# Fitting a nanobody to a recombinase catalytic domain

How can one binder suit a surface that mixes oily side chains, exposed backbone and acidic groups? Nonpolar patches call for a close fit, while polar atoms need partners to replace the water they lose. That is the problem posed by this site on a resolvase/invertase-type recombinase catalytic domain-containing protein from Pedobacter. All structures and binding outcomes here are computed predictions, not measurements.

Target sequence: MKEEKFAFGYMRVDNVHDDSVVNEKLKQLKDHCDIHKIEMPMIFAENKAVSGNFTGNAWKDLEMTLAHAEGRVQSIIVNDRDSLTKDMGVYLLKERELKEKYGVTIDIADGKSLKIDHSKGISIN

Starting nanobody: EVQLVESGGGVVQPGGSLRLSCVASRIAVSSHSMAWYRQTPGNQRDWLATILSNGILIYADSVKGRFTVSRDNAKNTVYLQMNSLRPEDTALYYCRDGNGDYWGQGTLVTVSS

This is the structural model for those sequences.
């Protein structure tokens, strides 16, 4: 049933070396992964002072790693779309590029939780 | 604060081998992704290899087949085994905690004929 695919996390935070700020945003990504049964073995983080629009060094490291992951990455998990870009056109072009080039989608961790009924699978309330 | 300490660098002839070590503190290497990079003067750091927290290994094409990453959870250490070394492998080698963007101070590898 399970495939051997996983996700990468990407987040922009006020200070990558401030554990409380990093952990707050990271919890949102991990909660999303737990709800959807996604394994996320790597996270790329950078300071908000770096311009978005997929131009930061952590984003570039993410793409370099994707290029060598041999199709094993299913998605990139982010806290919100603004973490990537405020320009919808730039977002849609990059989303298409990621899908075509790497087979990767972008998942937005919107903070919603699903209740999992352990008796017979997943229910949505 | 996370600390990463690289060691094992040195001088070696072309074709030789070295094993680098990265000892971590305040994180468990078994639960973090860890990566190796290298840097030559005047250039950006080059990514070489990553061991993901789930144990999966990803290598850059330039080192695939020559370099191997492993970890020893009991010693909280990540290793980079470098074989068939070439003069262009001369660089300062860094390990990195990919989950928290922490870097070590680096260990120098010199490959000279």

Numbering runs sequentially along each chain rather than following an antibody scheme. Each design is made from, and compared with, the current lead, initially the starting nanobody.

## Ser33Asn

Binder Ser33, in CDR1, rests against target Met42. Suppose it becomes asparagine: what happens to binding?

It probably weakens. No reliable pose emerges, so contacts cannot explain why.

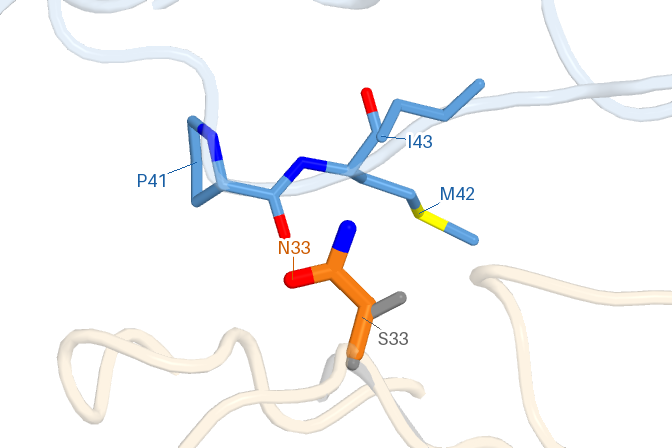
Ser33Asn overlaid on the earlier pose near target Pro41, Met42 and Ile43, with the old side chain gray, the new one orange and target residues blue. The close-ups each come from a single predicted structure, whose polar contacts are dashed; the discussion ignores those that don't recur across predictions.

## Ser33Met

How would binding shift with methionine replacing the same serine beside target Met42?

It would likely weaken. The pose is again uncertain, and the long side chain may simply lack room.

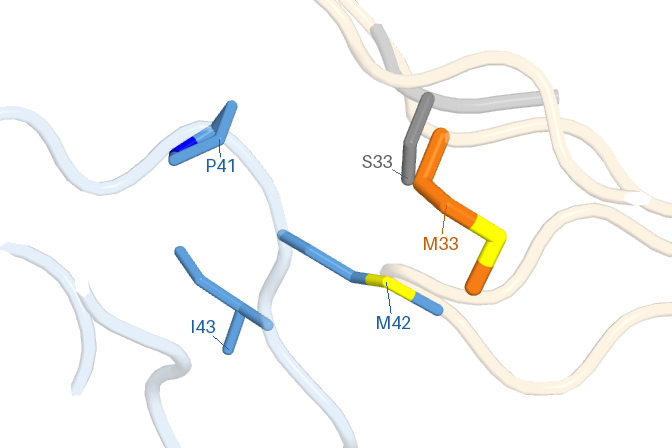
Ser33Met near target Pro41, Met42 and Ile43.

## Arg96Tyr

Binder Arg96, in CDR3, forms a salt bridge with target Asp61. What happens with tyrosine here?

Predicted binding decreases. There is no dependable pose to inspect, but neutral tyrosine cannot supply the charge pairing, a plausible cost.

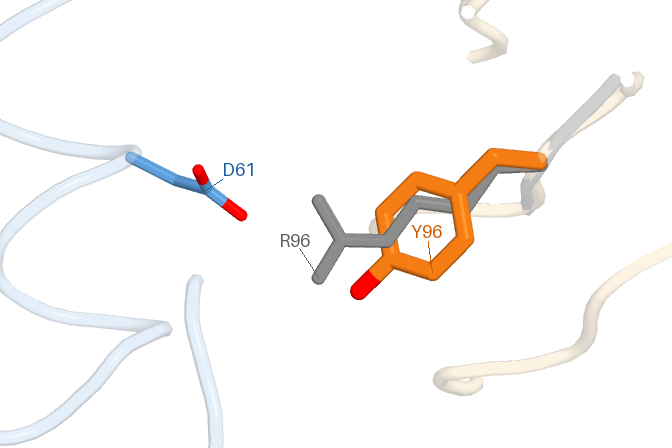
Arg96Tyr overlaid on the earlier pose beside target Asp61.

## Leu52Met and Gly100Phe

Binder Leu52, in CDR2, contacts target Phe6, Phe8, Pro41 and Met42, while Gly100, in CDR3, only grazes Val16 and His17. Is the predicted effect of methionine and phenylalanine, respectively, positive, negative or null?

Positive, and this design becomes the current lead. Met52 keeps leucine's partners, while Phe100 reaches target Val22 and makes a backbone hydrogen bond to His17. Binder Ser53 gains a backbone bond with target Pro41, though binder Tyr37 loses its bond to Asp61. Added nonpolar contact may help, but neither change can take sole credit.

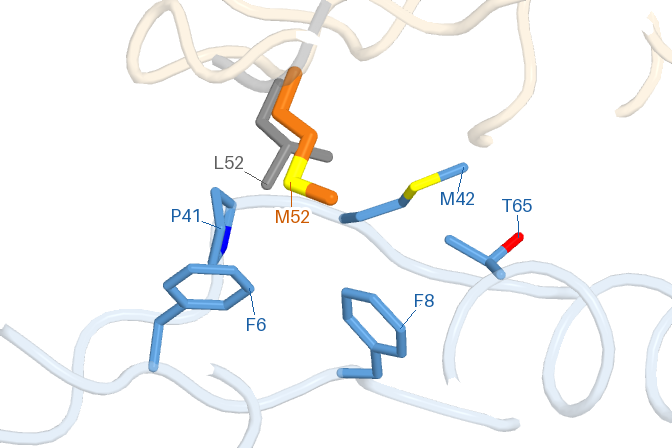
Leu52Met among target Phe6, Phe8, Pro41 and Met42.

## Thr50Met and Ile56Trp

In CDR2, binder Thr50 touches target Met42 and Ile56 touches Phe6. Would methionine at 50 and tryptophan at 56 improve on the current lead?

No, the prediction is a setback. The pose shifts, with Met50 against target Phe6, Pro41 and Met42, and Trp56 against Glu4. Binder Met52 loses Phe6 and Met42, and Ser53 loses its backbone-to-backbone bond. Two enlarged side chains may crowd this patch.

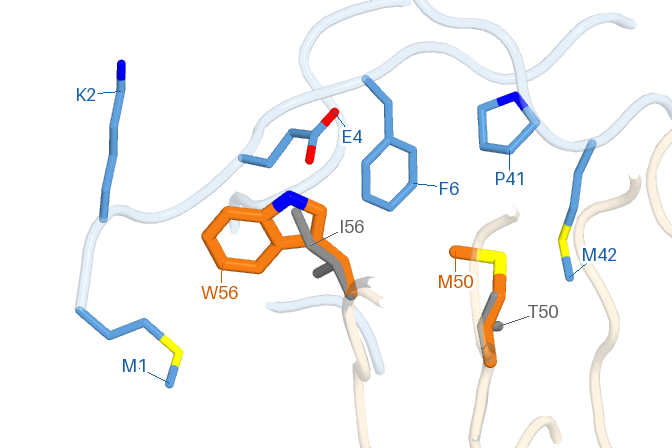
Thr50Met and Ile56Trp near target Glu4, Phe6, Pro41 and Met42, with the old binder overlaid on the new pose.

## Ile56Trp

Suppose binder Ile56, which touches only target Phe6, becomes tryptophan on its own. What happens to binding?

It likely improves, giving a new lead. Trp56 spans target Phe6, Phe8, Ala69, Arg72 and Val73, although binder Met52 releases Phe6 and Ile58 releases His68. The broad ring seems to suit this largely nonpolar patch, which implicates Met50, alone or in combination, in the previous setback.

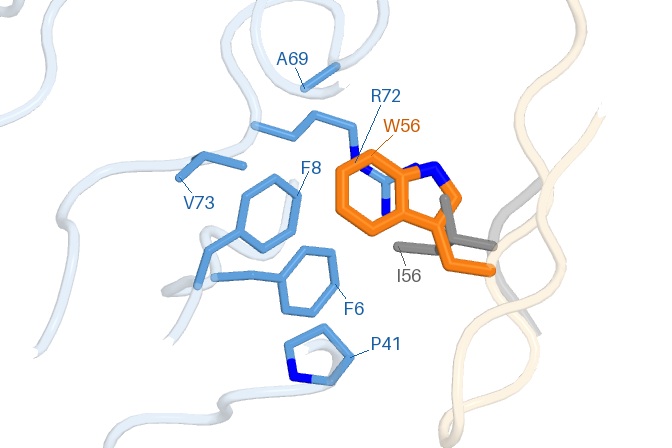
Ile56Trp among target Phe6, Phe8, Ala69, Arg72 and Val73.

## Asp101Asn

Binder Asp101, in CDR3, makes a backbone hydrogen bond to target His17. How would binding shift with asparagine?

It would probably not shift, and the current lead stays. Asn101 only brushes His17, suggesting that neither the charge nor that bond is decisive.

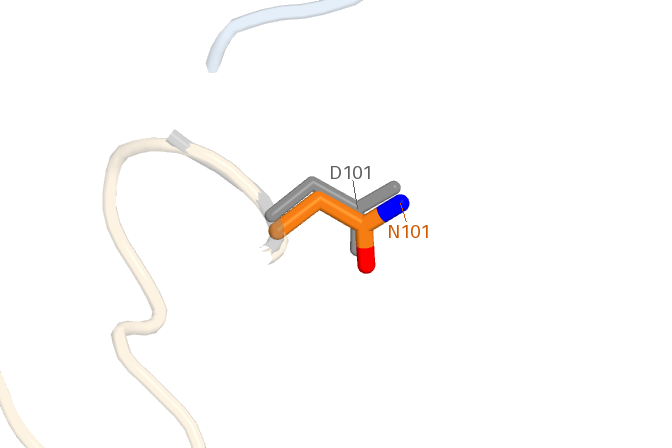
Asp101Asn, with no target residue close enough to be drawn.

## Arg96Lys and Phe100Ile

Binder Arg96 pairs with target Asp61, while Phe100 bonds to His17 and now lies against both Val22 and Ala45. What happens with lysine at 96 and isoleucine at 100?

Predicted binding decreases. Lys96 finds no lasting partner and Ile100 merely skims target Val16, though binder Tyr37 regains its bond to Asp61. Keeping charge and oiliness seems insufficient without the original shapes, but the two effects cannot be separated.

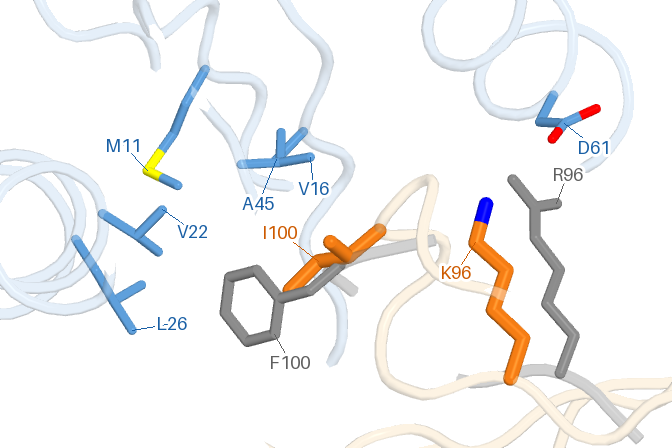
Arg96Lys and Phe100Ile near target Val16, Val22, Ala45 and Asp61.

## Asn54Arg

Binder Asn54, in CDR2, hydrogen-bonds to target Glu39 and nestles against it and Pro41. Is arginine's predicted effect on affinity positive, negative or null?

Strongly negative. Arg54 forms salt bridges with target Glu4 and Glu39, but the pose shifts. Despite new bonds to target Ile43, binder Ser53 loses both bonds to Pro41 and Trp56 loses Phe8. The new charge pairs apparently come at the expense of the wider fit.

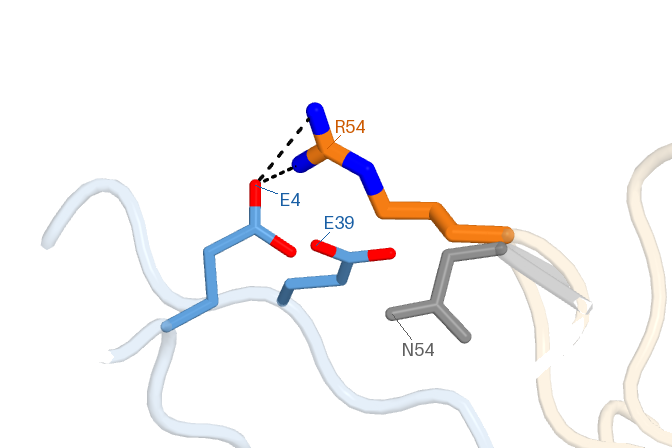
Asn54Arg near target Glu4 and Glu39, with the old binder overlaid on the new pose.

## Met52Gln and Ser53Val

Binder Met52 contacts target Phe8, Pro41 and Met42, and Ser53 bonds twice to Pro41's backbone. Would glutamine at 52 and valine at 53 improve on the current lead?

No, a large setback is predicted, with no trustworthy pose. A polar amide among oily neighbors could be costly, but neither change is tested alone.

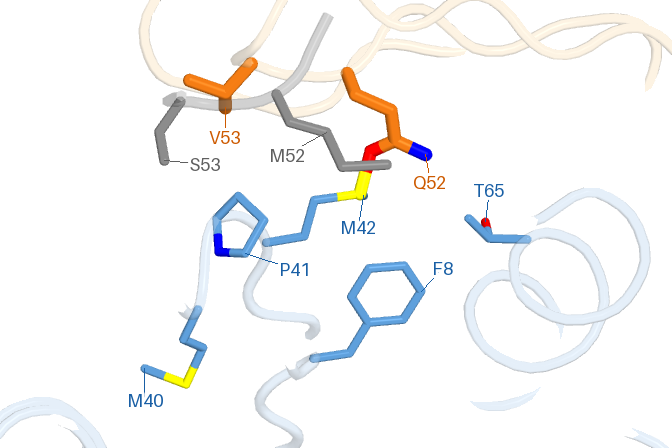
Met52Gln and Ser53Val near target Phe8, Pro41 and Met42.

## Ser33Thr

In the current lead, binder Ser33 touches target Met42 and hydrogen-bonds to Pro41's backbone. Suppose it becomes threonine: what happens?

Binding probably weakens sharply. No pose is convincing, so the cause is unclear, though branching close to the backbone may fit poorly.

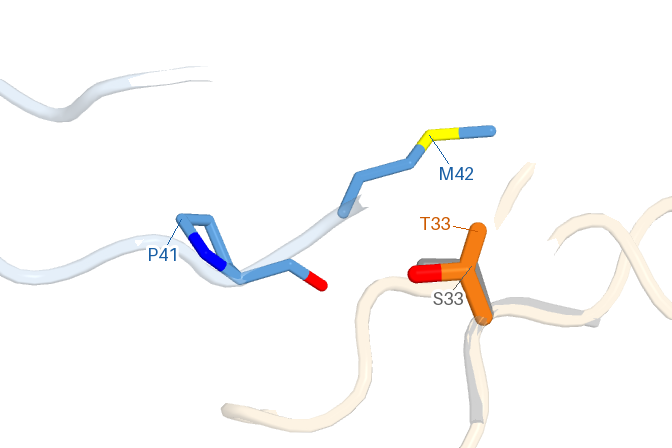
Ser33Thr overlaid on the earlier pose beside target Pro41 and Met42.

## Phe100Thr

Binder Phe100 covers target Val22 and Ala45 and bonds to His17. How would binding shift with threonine?

It would likely weaken greatly. Thr100 holds no stable contact, and binder Asn54 loses its packing against target Glu39. Like isoleucine, threonine probably lacks the ring's reach.

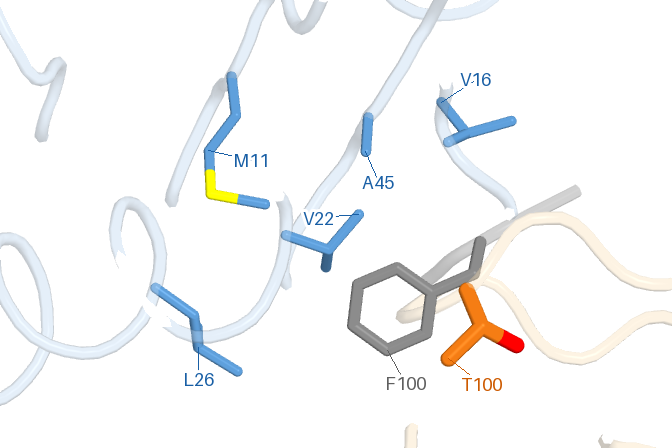
Phe100Thr near target Val16, Val22 and Ala45.

## Asn99Ser

Binder Asn99, in CDR3, shares a backbone-to-backbone hydrogen bond with target Ala45. What happens with serine here?

Predicted binding increases, and this design takes the lead. Ser99 keeps that bond, touches target Ile43 and hydrogen-bonds to its backbone. The shorter side chain appears to place its hydroxyl well for this strand.

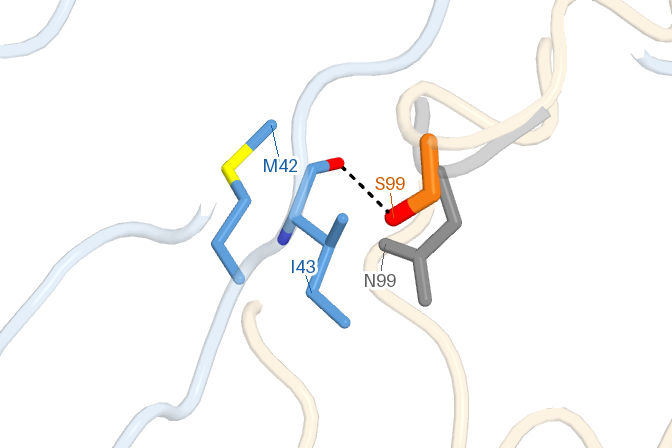
Asn99Ser beside target Met42 and Ile43.

## Trp56Ile

Binder Trp56 stretches from target Phe6 and Phe8 to Ala69, Arg72 and Val73. Is the predicted effect of restoring isoleucine positive, negative or null?

Negative. Ile56 reaches only Phe6, and binder Met52 regaining Phe6 does not appear to compensate. This reversal again supports a broad ring here.

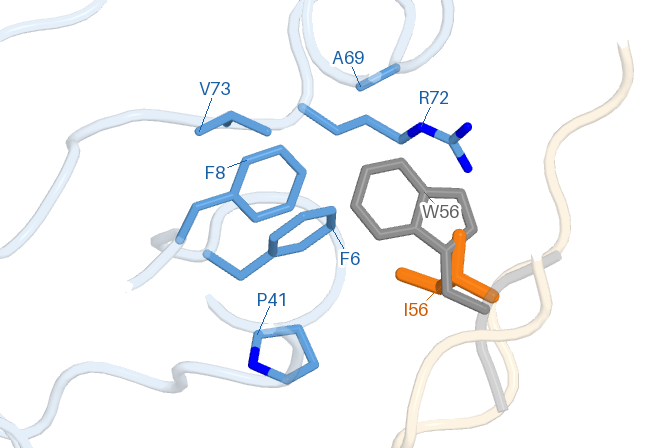
Trp56Ile among target Phe6, Phe8, Ala69, Arg72 and Val73.

## Met52Thr

Binder Met52 lies against target Phe8, Pro41 and Met42. Would threonine improve on the current lead?

No, a setback is expected. Thr52 keeps Pro41 and Met42 but misses Phe8. Binder Ser99 also loses its bond to target Ala45, while Tyr37 recovers its bond to Asp61. A longer nonpolar side chain probably fills this space better.

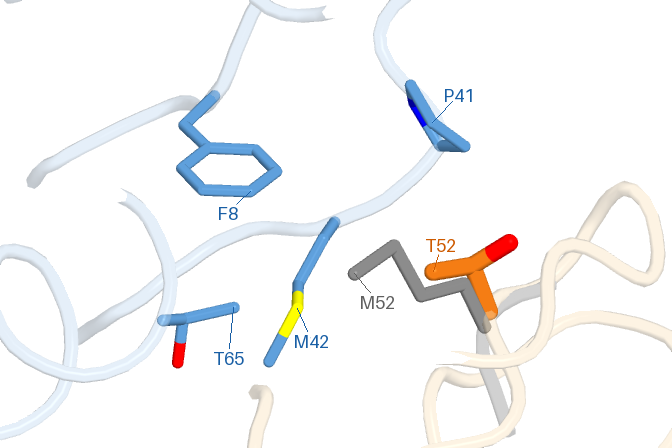
Met52Thr near target Phe8, Pro41 and Met42.

## Asn54Thr

Suppose binder Asn54, which bonds to target Glu39 and touches Pro41, becomes threonine. What happens to binding?

It probably weakens substantially. Thr54 still touches Glu39 but loses the hydrogen bond and the Pro41 contact, and binder Ser99 loses its bond to target Ile43. Considering arginine too, asparagine's particular length and amide seem to matter.

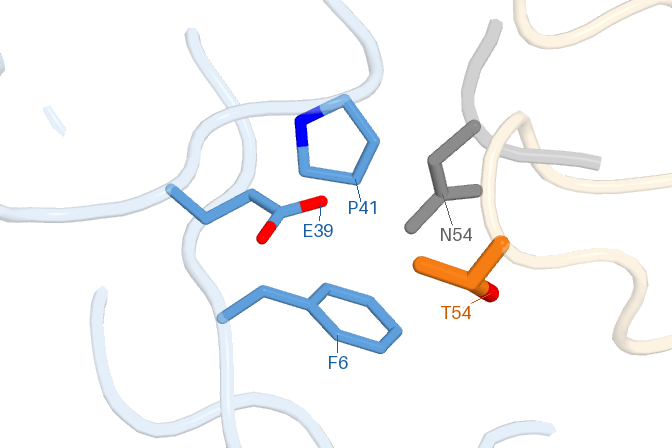
Asn54Thr near target Phe6, Glu39 and Pro41.

## Ser53Ile

Binder Ser53 bonds to target Pro41's backbone through both its own backbone and its hydroxyl. How would binding shift with isoleucine?

It would probably strengthen, and this becomes the current lead. Ile53 keeps the backbone bond and trades the hydroxyl's bond for nonpolar contact with Pro41, apparently a good exchange. Branching is therefore tolerated, which casts suspicion on Gln52 in the earlier pairing with valine.

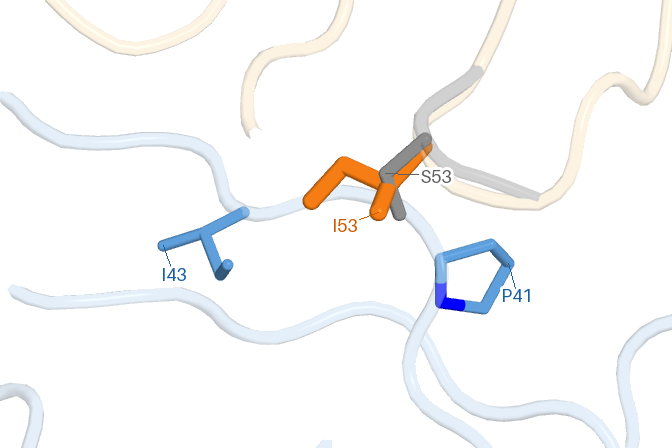
Ser53Ile beside target Pro41 and Ile43.

## Ser33Asn and Ile53Pro

Binder Ser33 touches target Met42, while Ile53 leans on Pro41 and bonds to its backbone. What happens with asparagine at 33 and proline at 53?

Predicted binding falls steeply. Asn33 keeps Met42 and bonds to target Ile43's backbone. Pro53 still touches Pro41 but, lacking a backbone NH, cannot donate a hydrogen bond. Binder Thr50 loses Met42, and Met52 loses Phe8 and Pro41, suggesting that CDR2 is unsettled.

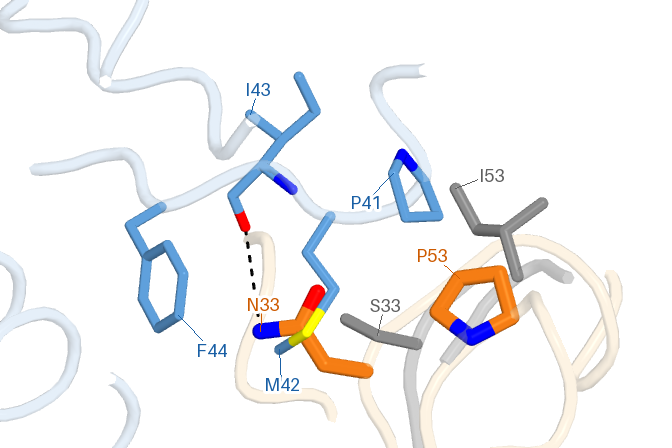
Ser33Asn and Ile53Pro along target Pro41, Met42, Ile43 and Phe44.

## Ser33Asn with Ile53 retained

Now binder Ser33, against target Met42, becomes asparagine with no other change. Is the predicted effect positive, negative or null?

About null, so serine stays. Asn33 keeps Met42 and bonds to Ile43's backbone, and binder Ile53 also reaches Ile43. Perhaps offsetting this, binder Trp56 loses target Phe8 and Ala69, and Asn54 loses its packing against Glu39. This implicates proline in the preceding drop. Since Ser33Asn hurt the starting nanobody's prediction, its effect evidently depends on context.

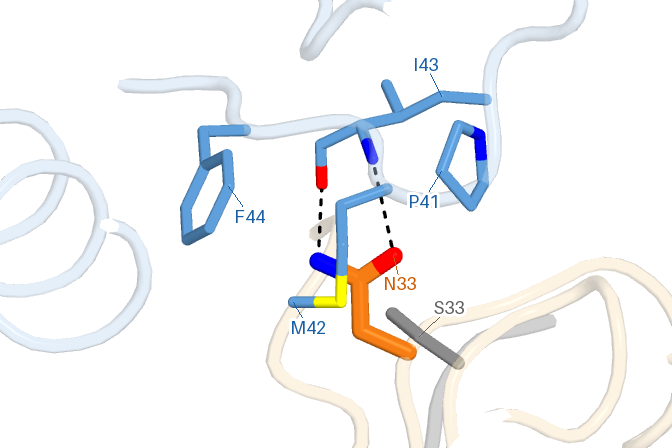
Ser33Asn along target Pro41, Met42, Ile43 and Phe44.

## What this target wants from a binder

The best design carries Leu52Met, Ser53Ile, Ile56Trp, Asn99Ser and Gly100Phe. It is predicted to bind far better than the starting nanobody, with a confidently modelled interface.

Final nanobody: EVQLVESGGGVVQPGGSLRLSCVASRIAVSSHSMAWYRQTPGNQRDWLATIMINGWLIYADSVKGRFTVSRDNAKNTVYLQMNSLRPEDTALYYCRDGSFDYWGQGTLVTVSS

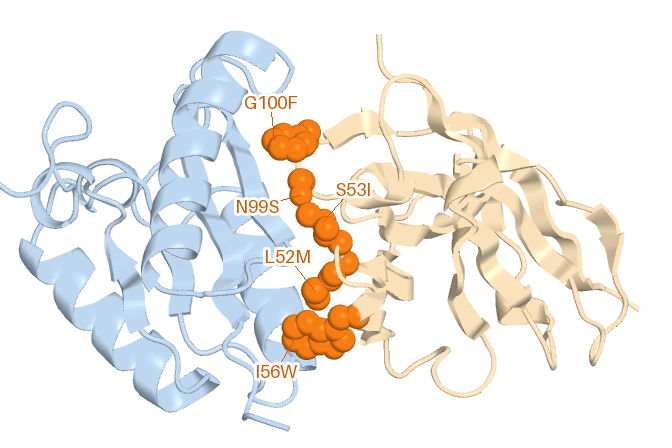
The final complex, with the target pale blue, the binder pale orange and side chains that differ from the start as orange spheres.

In the binder's CDR2, the predictions favor a long nonpolar side chain at 52 against target Phe8, Pro41 and Met42, and tryptophan at 56 across the Phe6 to Val73 patch. They favor isoleucine at 53, with its backbone free to bond to Pro41, and asparagine at 54 for Glu39.

In CDR3, they favor arginine at 96 for target Asp61, serine at 99 for the backbone of Ile43 and Ala45, and an aromatic ring at 100 over Val22 and Ala45. Position 101 tolerates losing its charge. Binder Trp47 and Ile58 also contact the target helix around His68, but are never varied.

The predictions argue against methionine or threonine at binder position 33, where nothing tried beats serine, and against threonine at 52, 54 or 100, arginine at 54 and tyrosine at 96. Methionine at 50 and proline at 53 also look unfavorable, though each is seen only alongside another change. Throughout, a new contact seems worthwhile only when most of the surrounding fit survives.